# Shaping a nanobody against the FAD-binding domain of a dihydroorotate dehydrogenase subunit

A phenylalanine on a loop of the target marks this site, with side chains from the nanobody's CDR1 and CDR3 gathered around it. The target is the FAD-binding FR-type domain of the electron transfer subunit of a probable dihydroorotate dehydrogenase B (NAD(+)) from Methanocaldococcus jannaschii. All structures and binding effects here come from computation, not experiment.

Target sequence: EKPVICRIKEIIEESPTVKTFVVDKDFDFKPGQFAMLWLPGVDEKPFGFSSKNSFSVARVGEFTKKMHELKEGDIIGVRGPYGTYFEP

Starting nanobody: QVQLVESGGGLAQAGGSLRLSCAASGRLFGIEQMAWFRQPPGKEREFVAAGSWSGDSTYYADSVKGRFTISRDNAKNTVYLQMNSLKPEDTAVYYCAALKSVLGSRYNLDMYWGQGTQVTVSS

Predicted complex (target, then binder):
């Protein structure tokens, strides 16, 4: 299964260490599910959805530091949604 | 850290069954769910199934729904994948994964991978 290629539309600085990346594609997720975010040429790591088209990323290691260096217009890959979810 | 060891792979004929096991050890506090992924020859790793750590919910890829069942044994910290009605397209290295919350952050997740077990389905 190939990642969905997404372009970053907006980056919101939530705090000095957290950014929210808004992408140009929507995903039909349920709360508790995750996606695999792919940085071409770098790595792929799991993140929860913040909305149908956004992911919030805390800068805590090498992958997330590279995520925080991204700019609007940059490309990431998204695979998912995967995993179990909370039932209402 | 979490260590995962898969077993139960092997050779099966189409229409047959296999049961994979994944034993989890180490620092298990914080695990939210366990998952199975697979990597077919020459293809990218793809999601197969997930089960919550509590055992209350499951989620399956469309390609395996109705054929594969994820379950677990809490006493042994072991997750299983029962694979029925196997097809040649199910041939892959199967990986167990643990999805663990990151303490001090409610945004990031850690994923721990096993070494994988080969499943080969012949026609």
């Amino acid at each position: 299964e190939k990642p969905v290629i997404c372009r970053i539309k907006e980056i919101i600085e939530e705090s000095p260490t957290v950014k929210t990346f808004v992408v140009d594609k929507d995903f039909d997720f349920k709360p508790g599910q995750f996606a695999m975010l792919w940085l071409p040429g770098v790595d792929e790591k799991p993140f929860g959805f913040s909305s149908k088209n956004s992911f919030s990323v805390a800068r805590v290691g090498e992958f997330t530091k590279k995520m925080h260096e991204l700019k609007e217009g940059d490309i990431i890959g998204v695979r998912g949604p995967y995993g179990t979810y909370f039932e209402p | 850290q979490v260590q995962l060891v898969e077993s139960g792979g092997g050779l099966a004929q189409a229409g047959g069954s296999l049961r994979l096991s994944c034993a989890a050890s180490g620092r298990l506090f914080g695990i939210e769910q366990m998952a199975w992924f697979r990597q077919p020859p020459g293809k990218e790793r793809e999601f197969v199934a997930a089960g919550s750590w509590s055992g209350d919910s499951t989620y399956y890829a469309d390609s395996v729904k109705g054929r594969f069942t994820i379950s677990r044994d809490n006493a042994k910290n072991t997750v299983y994948l029962q694979m029925n009605s196997l097809k040649p397209e199910d041939t892959a290295v199967y990986y167990c994964a643990a999805l663990k919350s990151v303490l001090g952050s409610r945004y990031n997740l850690d994923m721990y991978w096993g070494q994988g077990t080969q499943v080969t389905v012949s026609s």

Numbering is sequential along each chain and follows no antibody scheme. At the start, binder Gln33, Leu99 and Met111 surround target Phe34, while CDR2 and the framework cover the target loop from Tyr82 to Tyr85. CDR3 also reaches the target strands carrying Pro46, Phe47, Ser56 and Ala58. Each step is compared with the baseline, the best design so far.

## 1. Gly51Tyr and Leu109Val

Per the model, Gly51Tyr with Leu109Val probably lowers affinity sharply, so neither is kept. In the baseline, Gly51 of CDR2 grazes target Thr84, and Leu109 of CDR3 lies against target Pro46 and Phe47. The variant cannot be placed reliably. A ring may not fit where glycine sits, or valine may be too short, but the pair does not tell us which.

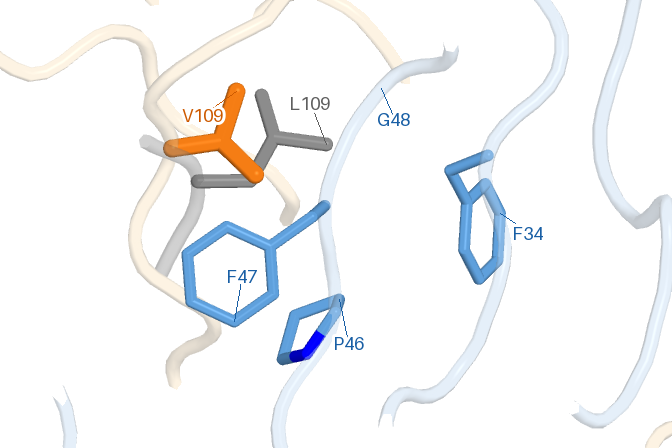
Leu109Val, with the old side chain gray, the new one orange, and target Phe34, Pro46, Phe47 and Gly48 blue. Each close-up shows one of several predicted models, with close polar atoms joined by dashes; a bond that most other predictions lack is treated as absent in the text.

## 2. Tyr59Asn and Asn108His

With Tyr59Asn and Asn108His installed, the nanobody is predicted to be an inferior binder, and the baseline stands. Tyr59 in CDR2 spans target Tyr82 through Tyr85, whereas asparagine offers only a hydrogen bond to the Gly83 backbone. In CDR3, histidine gives up Asn108's hydrogen bond to the target Ala58 backbone and rests on Val60. Either loss could outweigh the contact that binder Phe47 gains with target Gly83.

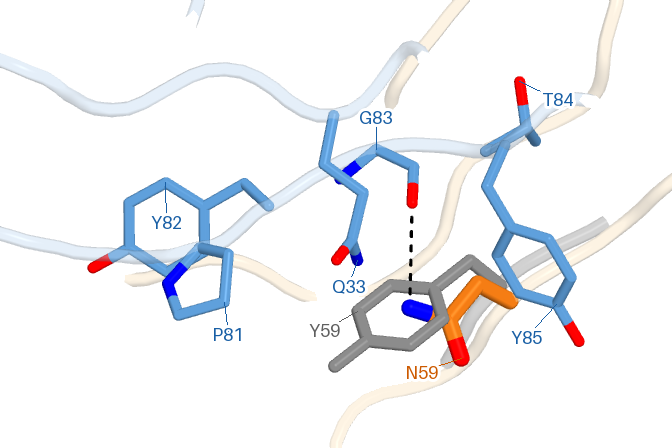
Tyr59Asn beside the target loop from Pro81 to Tyr85.

## 3. Ala50Pro

Ala50Pro likely disfavors complex formation strongly in the model and is discarded. Ala50 of CDR2 sits against target Gly83, where the lack of a side chain allows a close approach. No convincing complex emerges with proline, which removes a backbone NH and may distort the strand leading into CDR2.

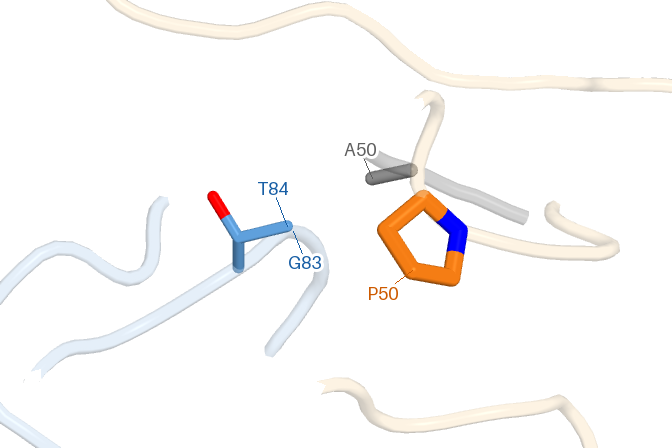
Ala50Pro with target Gly83 and Thr84.

## 4. Ser52Lys

With Ser52Lys in place, the modelled binder appears to match the baseline, which keeps its serine. Ser52 of CDR2 only brushes target Thr84, and the longer lysine lies against it. The extra contact brings no evident gain, perhaps because ordering a flexible chain costs about as much.

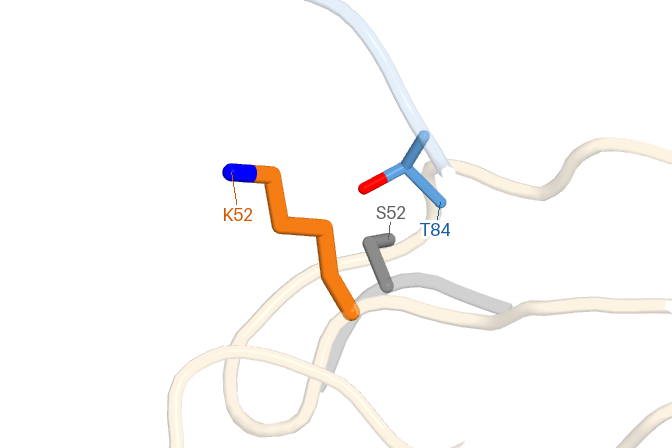
Ser52Lys next to target Thr84.

## 5. Tyr59Ile and Leu109Ile

The computed effect of Tyr59Ile with Leu109Ile on binding is negative, and both are dropped. Ile59 still meets target Gly83, Thr84 and Tyr85 but no longer reaches Tyr82. Ile109 retains leucine's partners, target Pro46 and Phe47. The missing ring is the more visible suspect, although altered branching at 109 could also matter.

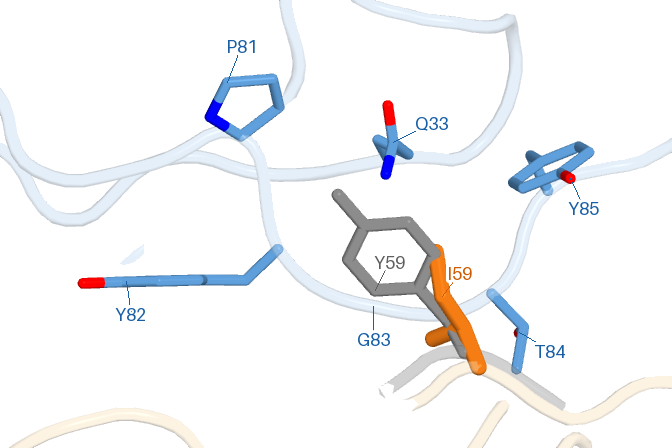
Tyr59Ile alongside target Tyr82, Gly83, Thr84 and Tyr85.

## 6. Leu99His and Leu109Thr

Per the model, Leu99His with Leu109Thr probably costs a great deal of affinity, so the baseline stays. These CDR3 leucines cover a hydrophobic patch, Leu99 on target Phe34 and Leu109 on target Pro46 and Phe47. The variant has no dependable binding geometry. Burying polar groups there without partners is a plausible cause, though the changes cannot be separated.

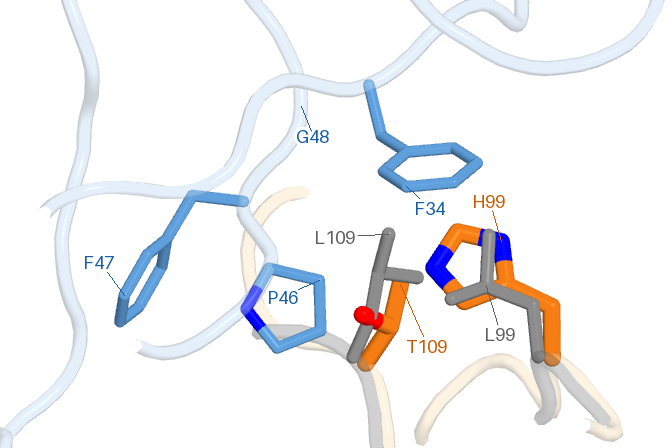
Leu99His and Leu109Thr with target Phe34, Pro46, Phe47 and Gly48.

## 7. Gln33Met

With Gln33Met installed, the nanobody is expected to prove a far inferior binder, and glutamine stays. Binder Gln33 leans on target Phe34 and Gly83 while hydrogen bonding to both the backbone and the side chain of Thr84. Methionine has similar reach but cannot replace those bonds, which may be why no credible complex is found.

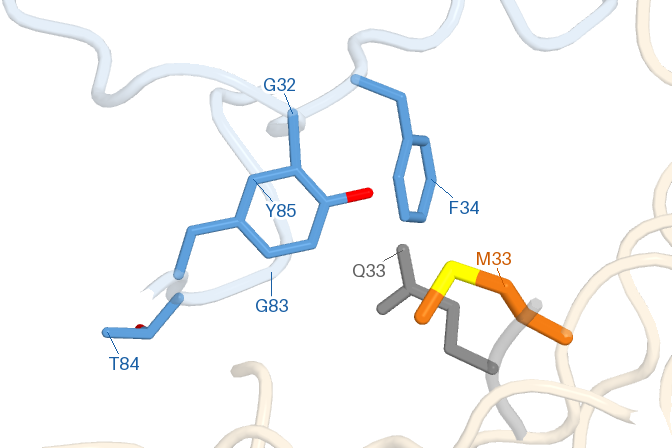
Binder Gln33Met among target Gly32, Phe34, Gly83 and Thr84.

## 8. Tyr59Trp and Leu99Ile

Tyr59Trp with Leu99Ile likely leaves predicted complex formation about the same, and the pair is not adopted. Tryptophan holds target Gly83 through Tyr85 and trades Tyr82 for Lys30, while Ile99 stays on target Phe34.

Nearby, binder Gln33 exchanges its bond to the target Thr84 side chain for packing there and a bond to the Gly32 backbone. Framework Glu44 gains a hydrogen bond to the target Lys2 backbone, and binder Arg45 loses its backbone bond to target Arg79. These shifts may roughly cancel.

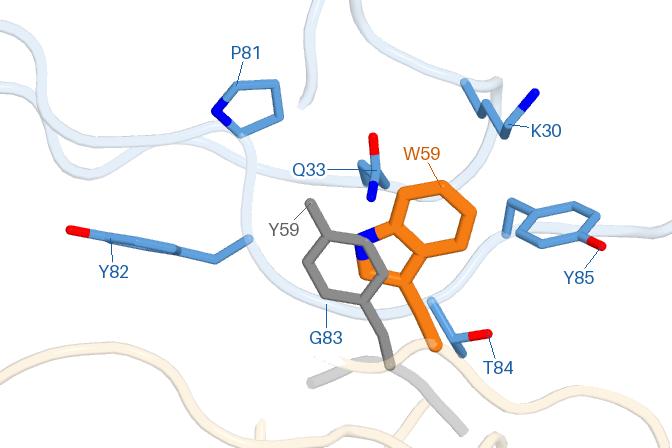
Tyr59Trp with target Lys30 and the loop from Pro81 to Tyr85.

## 9. Ser52Glu and Tyr107Asn

With Ser52Glu and Tyr107Asn in place, the binder is predicted to underperform the baseline, so neither goes forward. Glu52 makes fuller contact with target Thr84 than serine does. In CDR3, Tyr107 touches target Val18 and Ser56, but asparagine reaches only Ser56. The cost could come from lost hydrophobic cover or from a carboxylate held against a neutral residue.

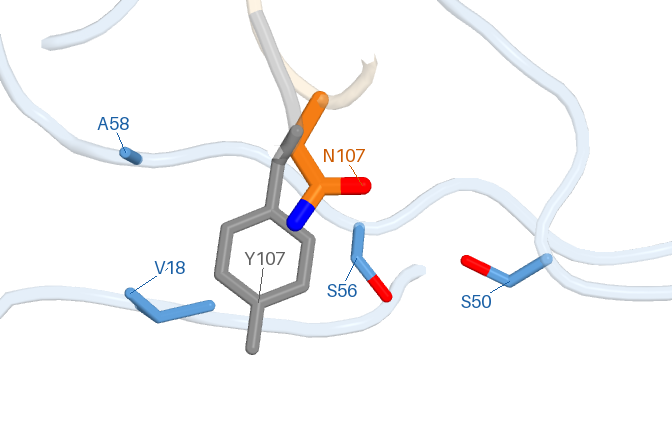
Tyr107Asn with target Val18, Ser50, Ser56 and Ala58.

## 10. Leu99Tyr

The modelled effect of Leu99Tyr on binding is strongly negative, and leucine remains. Leu99 rests on target Phe34, but the tyrosine variant finds no trustworthy placement. Binder Gln33 and Met111 share that same target residue, so there is probably little room for a rigid ring tipped with a hydroxyl.

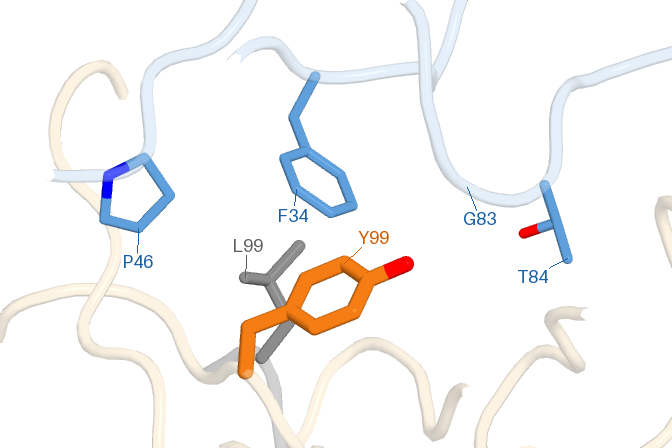
Leu99Tyr near target Phe34, Pro46, Gly83 and Thr84.

## 11. Ser52Ala and Leu99Ile

Per the model, Ser52Ala with Leu99Ile probably does not alter affinity much, and the baseline is unchanged. Alanine skims target Thr84 as serine does, and isoleucine preserves the contact with target Phe34. Binder Phe47 picks up target Gly83, while binder Tyr59 loses target Tyr82. Both changes roughly conserve size, which may explain why they are tolerated.

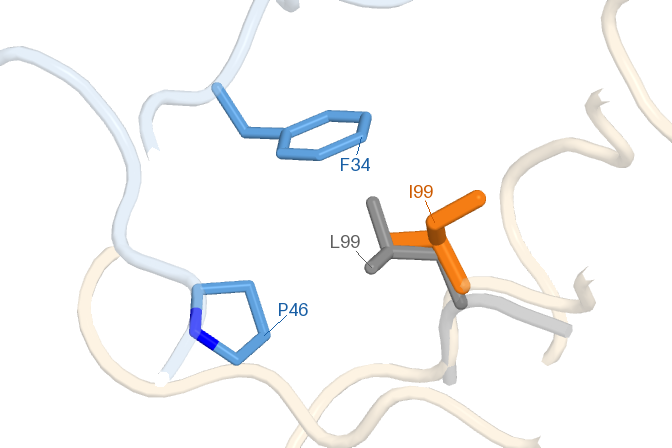
Leu99Ile beside target Phe34 and Pro46.

## 12. Ser57Asn

With Ser57Asn installed, the nanobody is computed to be a weaker binder, so serine is retained. Ser57 in CDR2 lies at the fringe of target Thr84 and Tyr85. Asparagine presses onto Thr84, and binder Tyr59 comes away from target Tyr82. The larger residue may nudge CDR2 out of position, but the Tyr82 contact also disappears in step 11 without a net penalty, so its loss is an incomplete explanation.

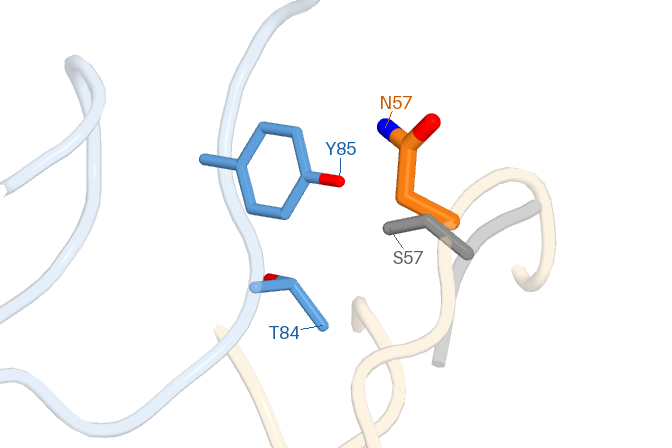
Ser57Asn with target Thr84 and Tyr85.

## 13. Leu99Asn

Leu99Asn likely disfavors the modelled complex severely and is set aside. Leucine gives target Phe34 a hydrocarbon surface, and with asparagine no reliable arrangement is found. The two side chains are similar in shape, so polarity is the probable problem. Taken with the tyrosine result, this suggests that position 99 needs to be both nonpolar and moderate in size.

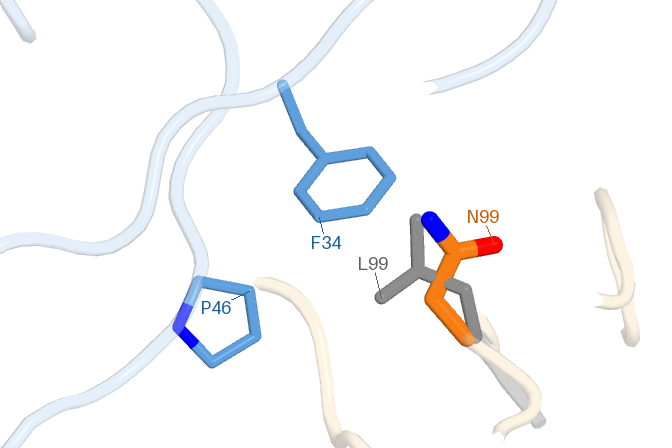
Leu99Asn beside target Phe34 and Pro46.

## 14. Asn108Gln

With Asn108Gln in place, the binder is predicted to outbind the baseline, and the change is carried forward. Like asparagine, glutamine lies against target Ala58 and hydrogen bonds to its backbone, but it also reaches target Phe47. The extra methylene seems to add nonpolar contact while leaving the amide paired with the strand.

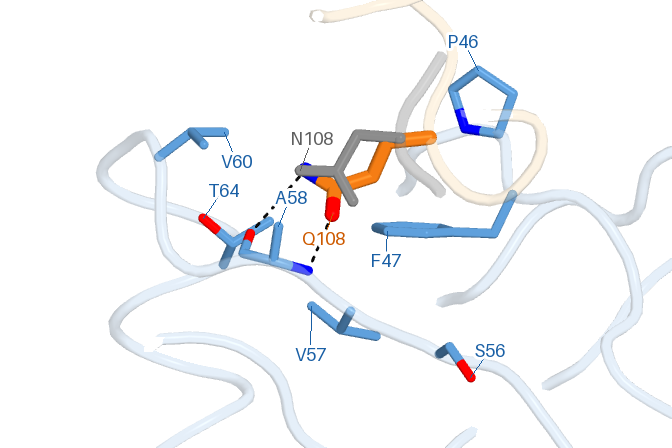
Asn108Gln with target Phe47, Ser56, Val57 and Ala58.

## 15. Phe29Ser and Ser52Ala

The computed effect of Phe29Ser with Ser52Ala on binding is positive, and both join Gln108 in the baseline. Position 29 in CDR1 has no persistent target contact as either residue. Ser52 rests on target Thr84 in the preceding baseline, and alanine only grazes it. The contacts do not explain the gain, and neither change can claim it alone.

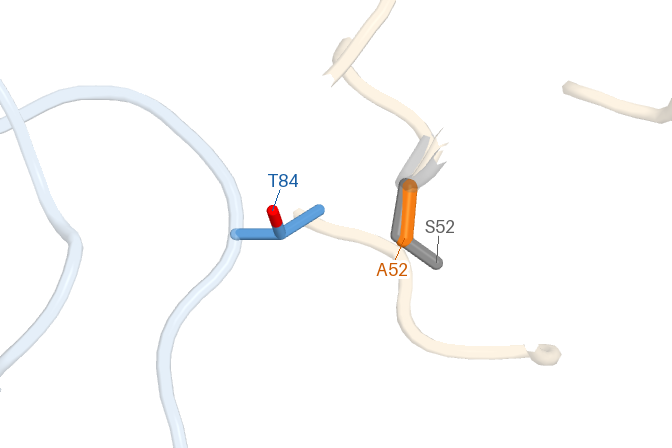
Ser52Ala next to target Thr84.

## 16. Ala50Ser

Per the model, Ala50Ser probably lowers affinity, so alanine stays. Binder position 50 exchanges its packing against target Gly83 for a hydrogen bond to the Thr84 backbone. A hydroxyl must shed water to enter an interface, and here the new bond may not repay that cost and the lost methyl contact.

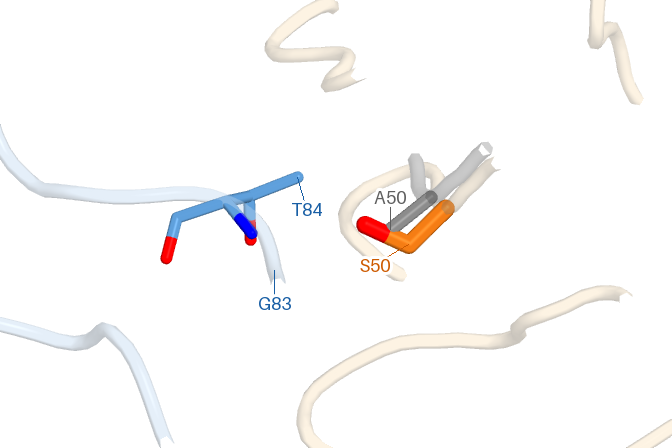
Ala50Ser with target Gly83 and Thr84.

## 17. Leu99Ile and Val102Ile

With Leu99Ile and Val102Ile installed, the nanobody is expected to prove a superior binder, and it becomes the baseline. Ile99 keeps target Phe34, and Ile102 just reaches target Val60, where valine has no lasting contact. Binder Gln108 leaves target Phe47, settles against Val57 and adds a hydrogen bond to the Ser56 backbone, while binder Leu109 takes up target Phe47.

CDR3 seems to seat better as a whole. Leu99Ile appears in the neutral pairs of steps 8 and 11, so the gain may depend on Ile102 or on the changes adopted since.

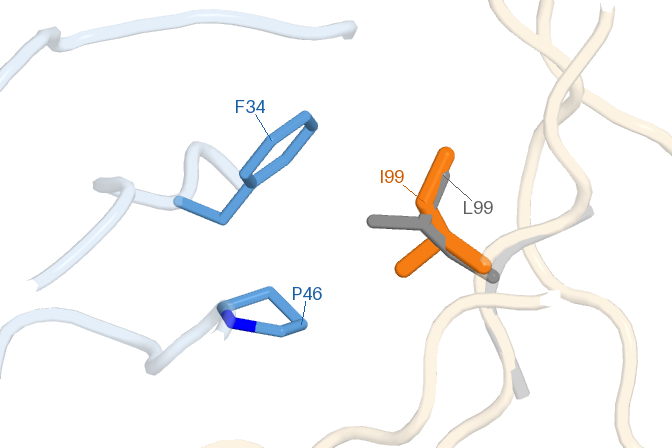
Leu99Ile with target Phe34 and Pro46.

## 18. Tyr107Leu

Tyr107Leu likely leaves complex formation essentially unaffected in the model, and tyrosine is retained. In this baseline, Tyr107 lies on target Phe49 and Ser50, and its backbone hydrogen bonds to that of target Gly48. Leucine keeps the bond and contacts Gly48 and Ser50. Main-chain pairing with some nonpolar bulk may be enough here.

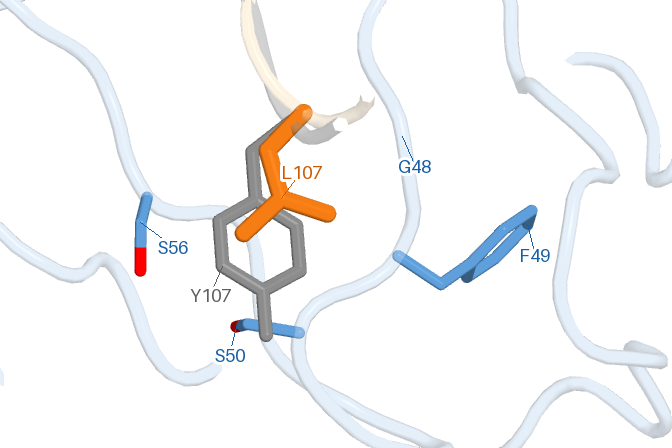
Tyr107Leu along target Gly48, Phe49, Ser50 and Ser56.

## 19. Arg106Lys

With Arg106Lys in place, the modelled binder appears to match the baseline, which keeps arginine. Either residue at this CDR3 position makes only glancing contact with target Gly48. The positive charge is conserved, so the target presumably sees little difference.

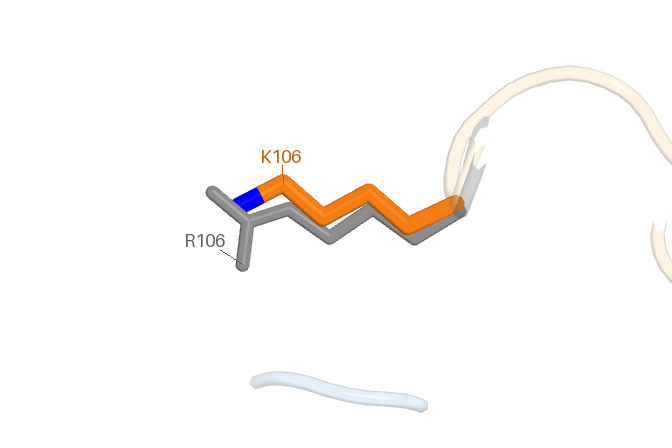
Arg106Lys, with no target residue near enough to be drawn.

## The final design

The best design is that of step 17, carrying Phe29Ser, Ser52Ala, Leu99Ile, Val102Ile and Asn108Gln. It is predicted to bind far better than the starting nanobody, and its interface is modelled with confidence.

Final sequence: QVQLVESGGGLAQAGGSLRLSCAASGRLSGIEQMAWFRQPPGKEREFVAAGAWSGDSTYYADSVKGRFTISRDNAKNTVYLQMNSLKPEDTAVYYCAAIKSILGSRYQLDMYWGQGTQVTVSS

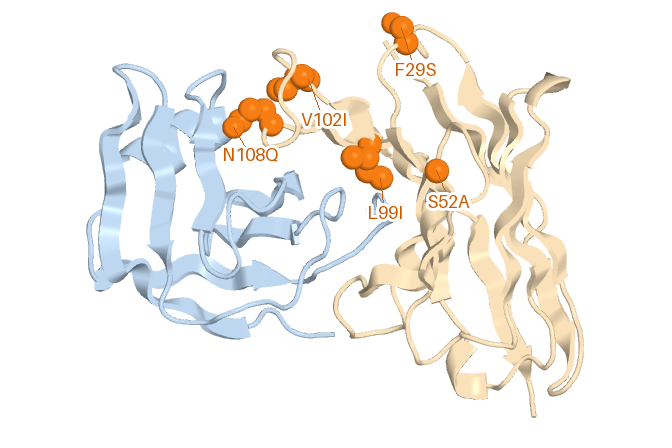
The whole final complex, with the target pale blue, the binder pale orange and the side chains that differ from the start as orange spheres.

## What this target wants from a binder

The predictions favor nonpolar cover over target Phe34, Met36, Pro46 and Phe47, supplied by binder Ile99, Leu109 and Met111 with framework Phe37. Position 99 takes leucine or isoleucine, while tyrosine and asparagine fare very badly. Leucine is the safest choice at 109, although its alternatives appear only in pairs.

Where the target offers backbone groups, the predictions favor glutamine: binder Gln33 bonds to target Thr84, and binder Gln108 to target Ser56 and Ala58. Position 107 pairs with target Gly48 through its main chain and accepts tyrosine or leucine.

Along the target loop from Tyr82 to Tyr85, the preferred binder residues are alanine at 50, serine at 57 and probably an aromatic ring at 59, with framework Phe47 against target Tyr82. Position 52 is more forgiving. The changes to avoid, by these predictions, are proline or serine at 50, asparagine at 57, methionine in place of the amide at 33, and a polar or oversized side chain at 99.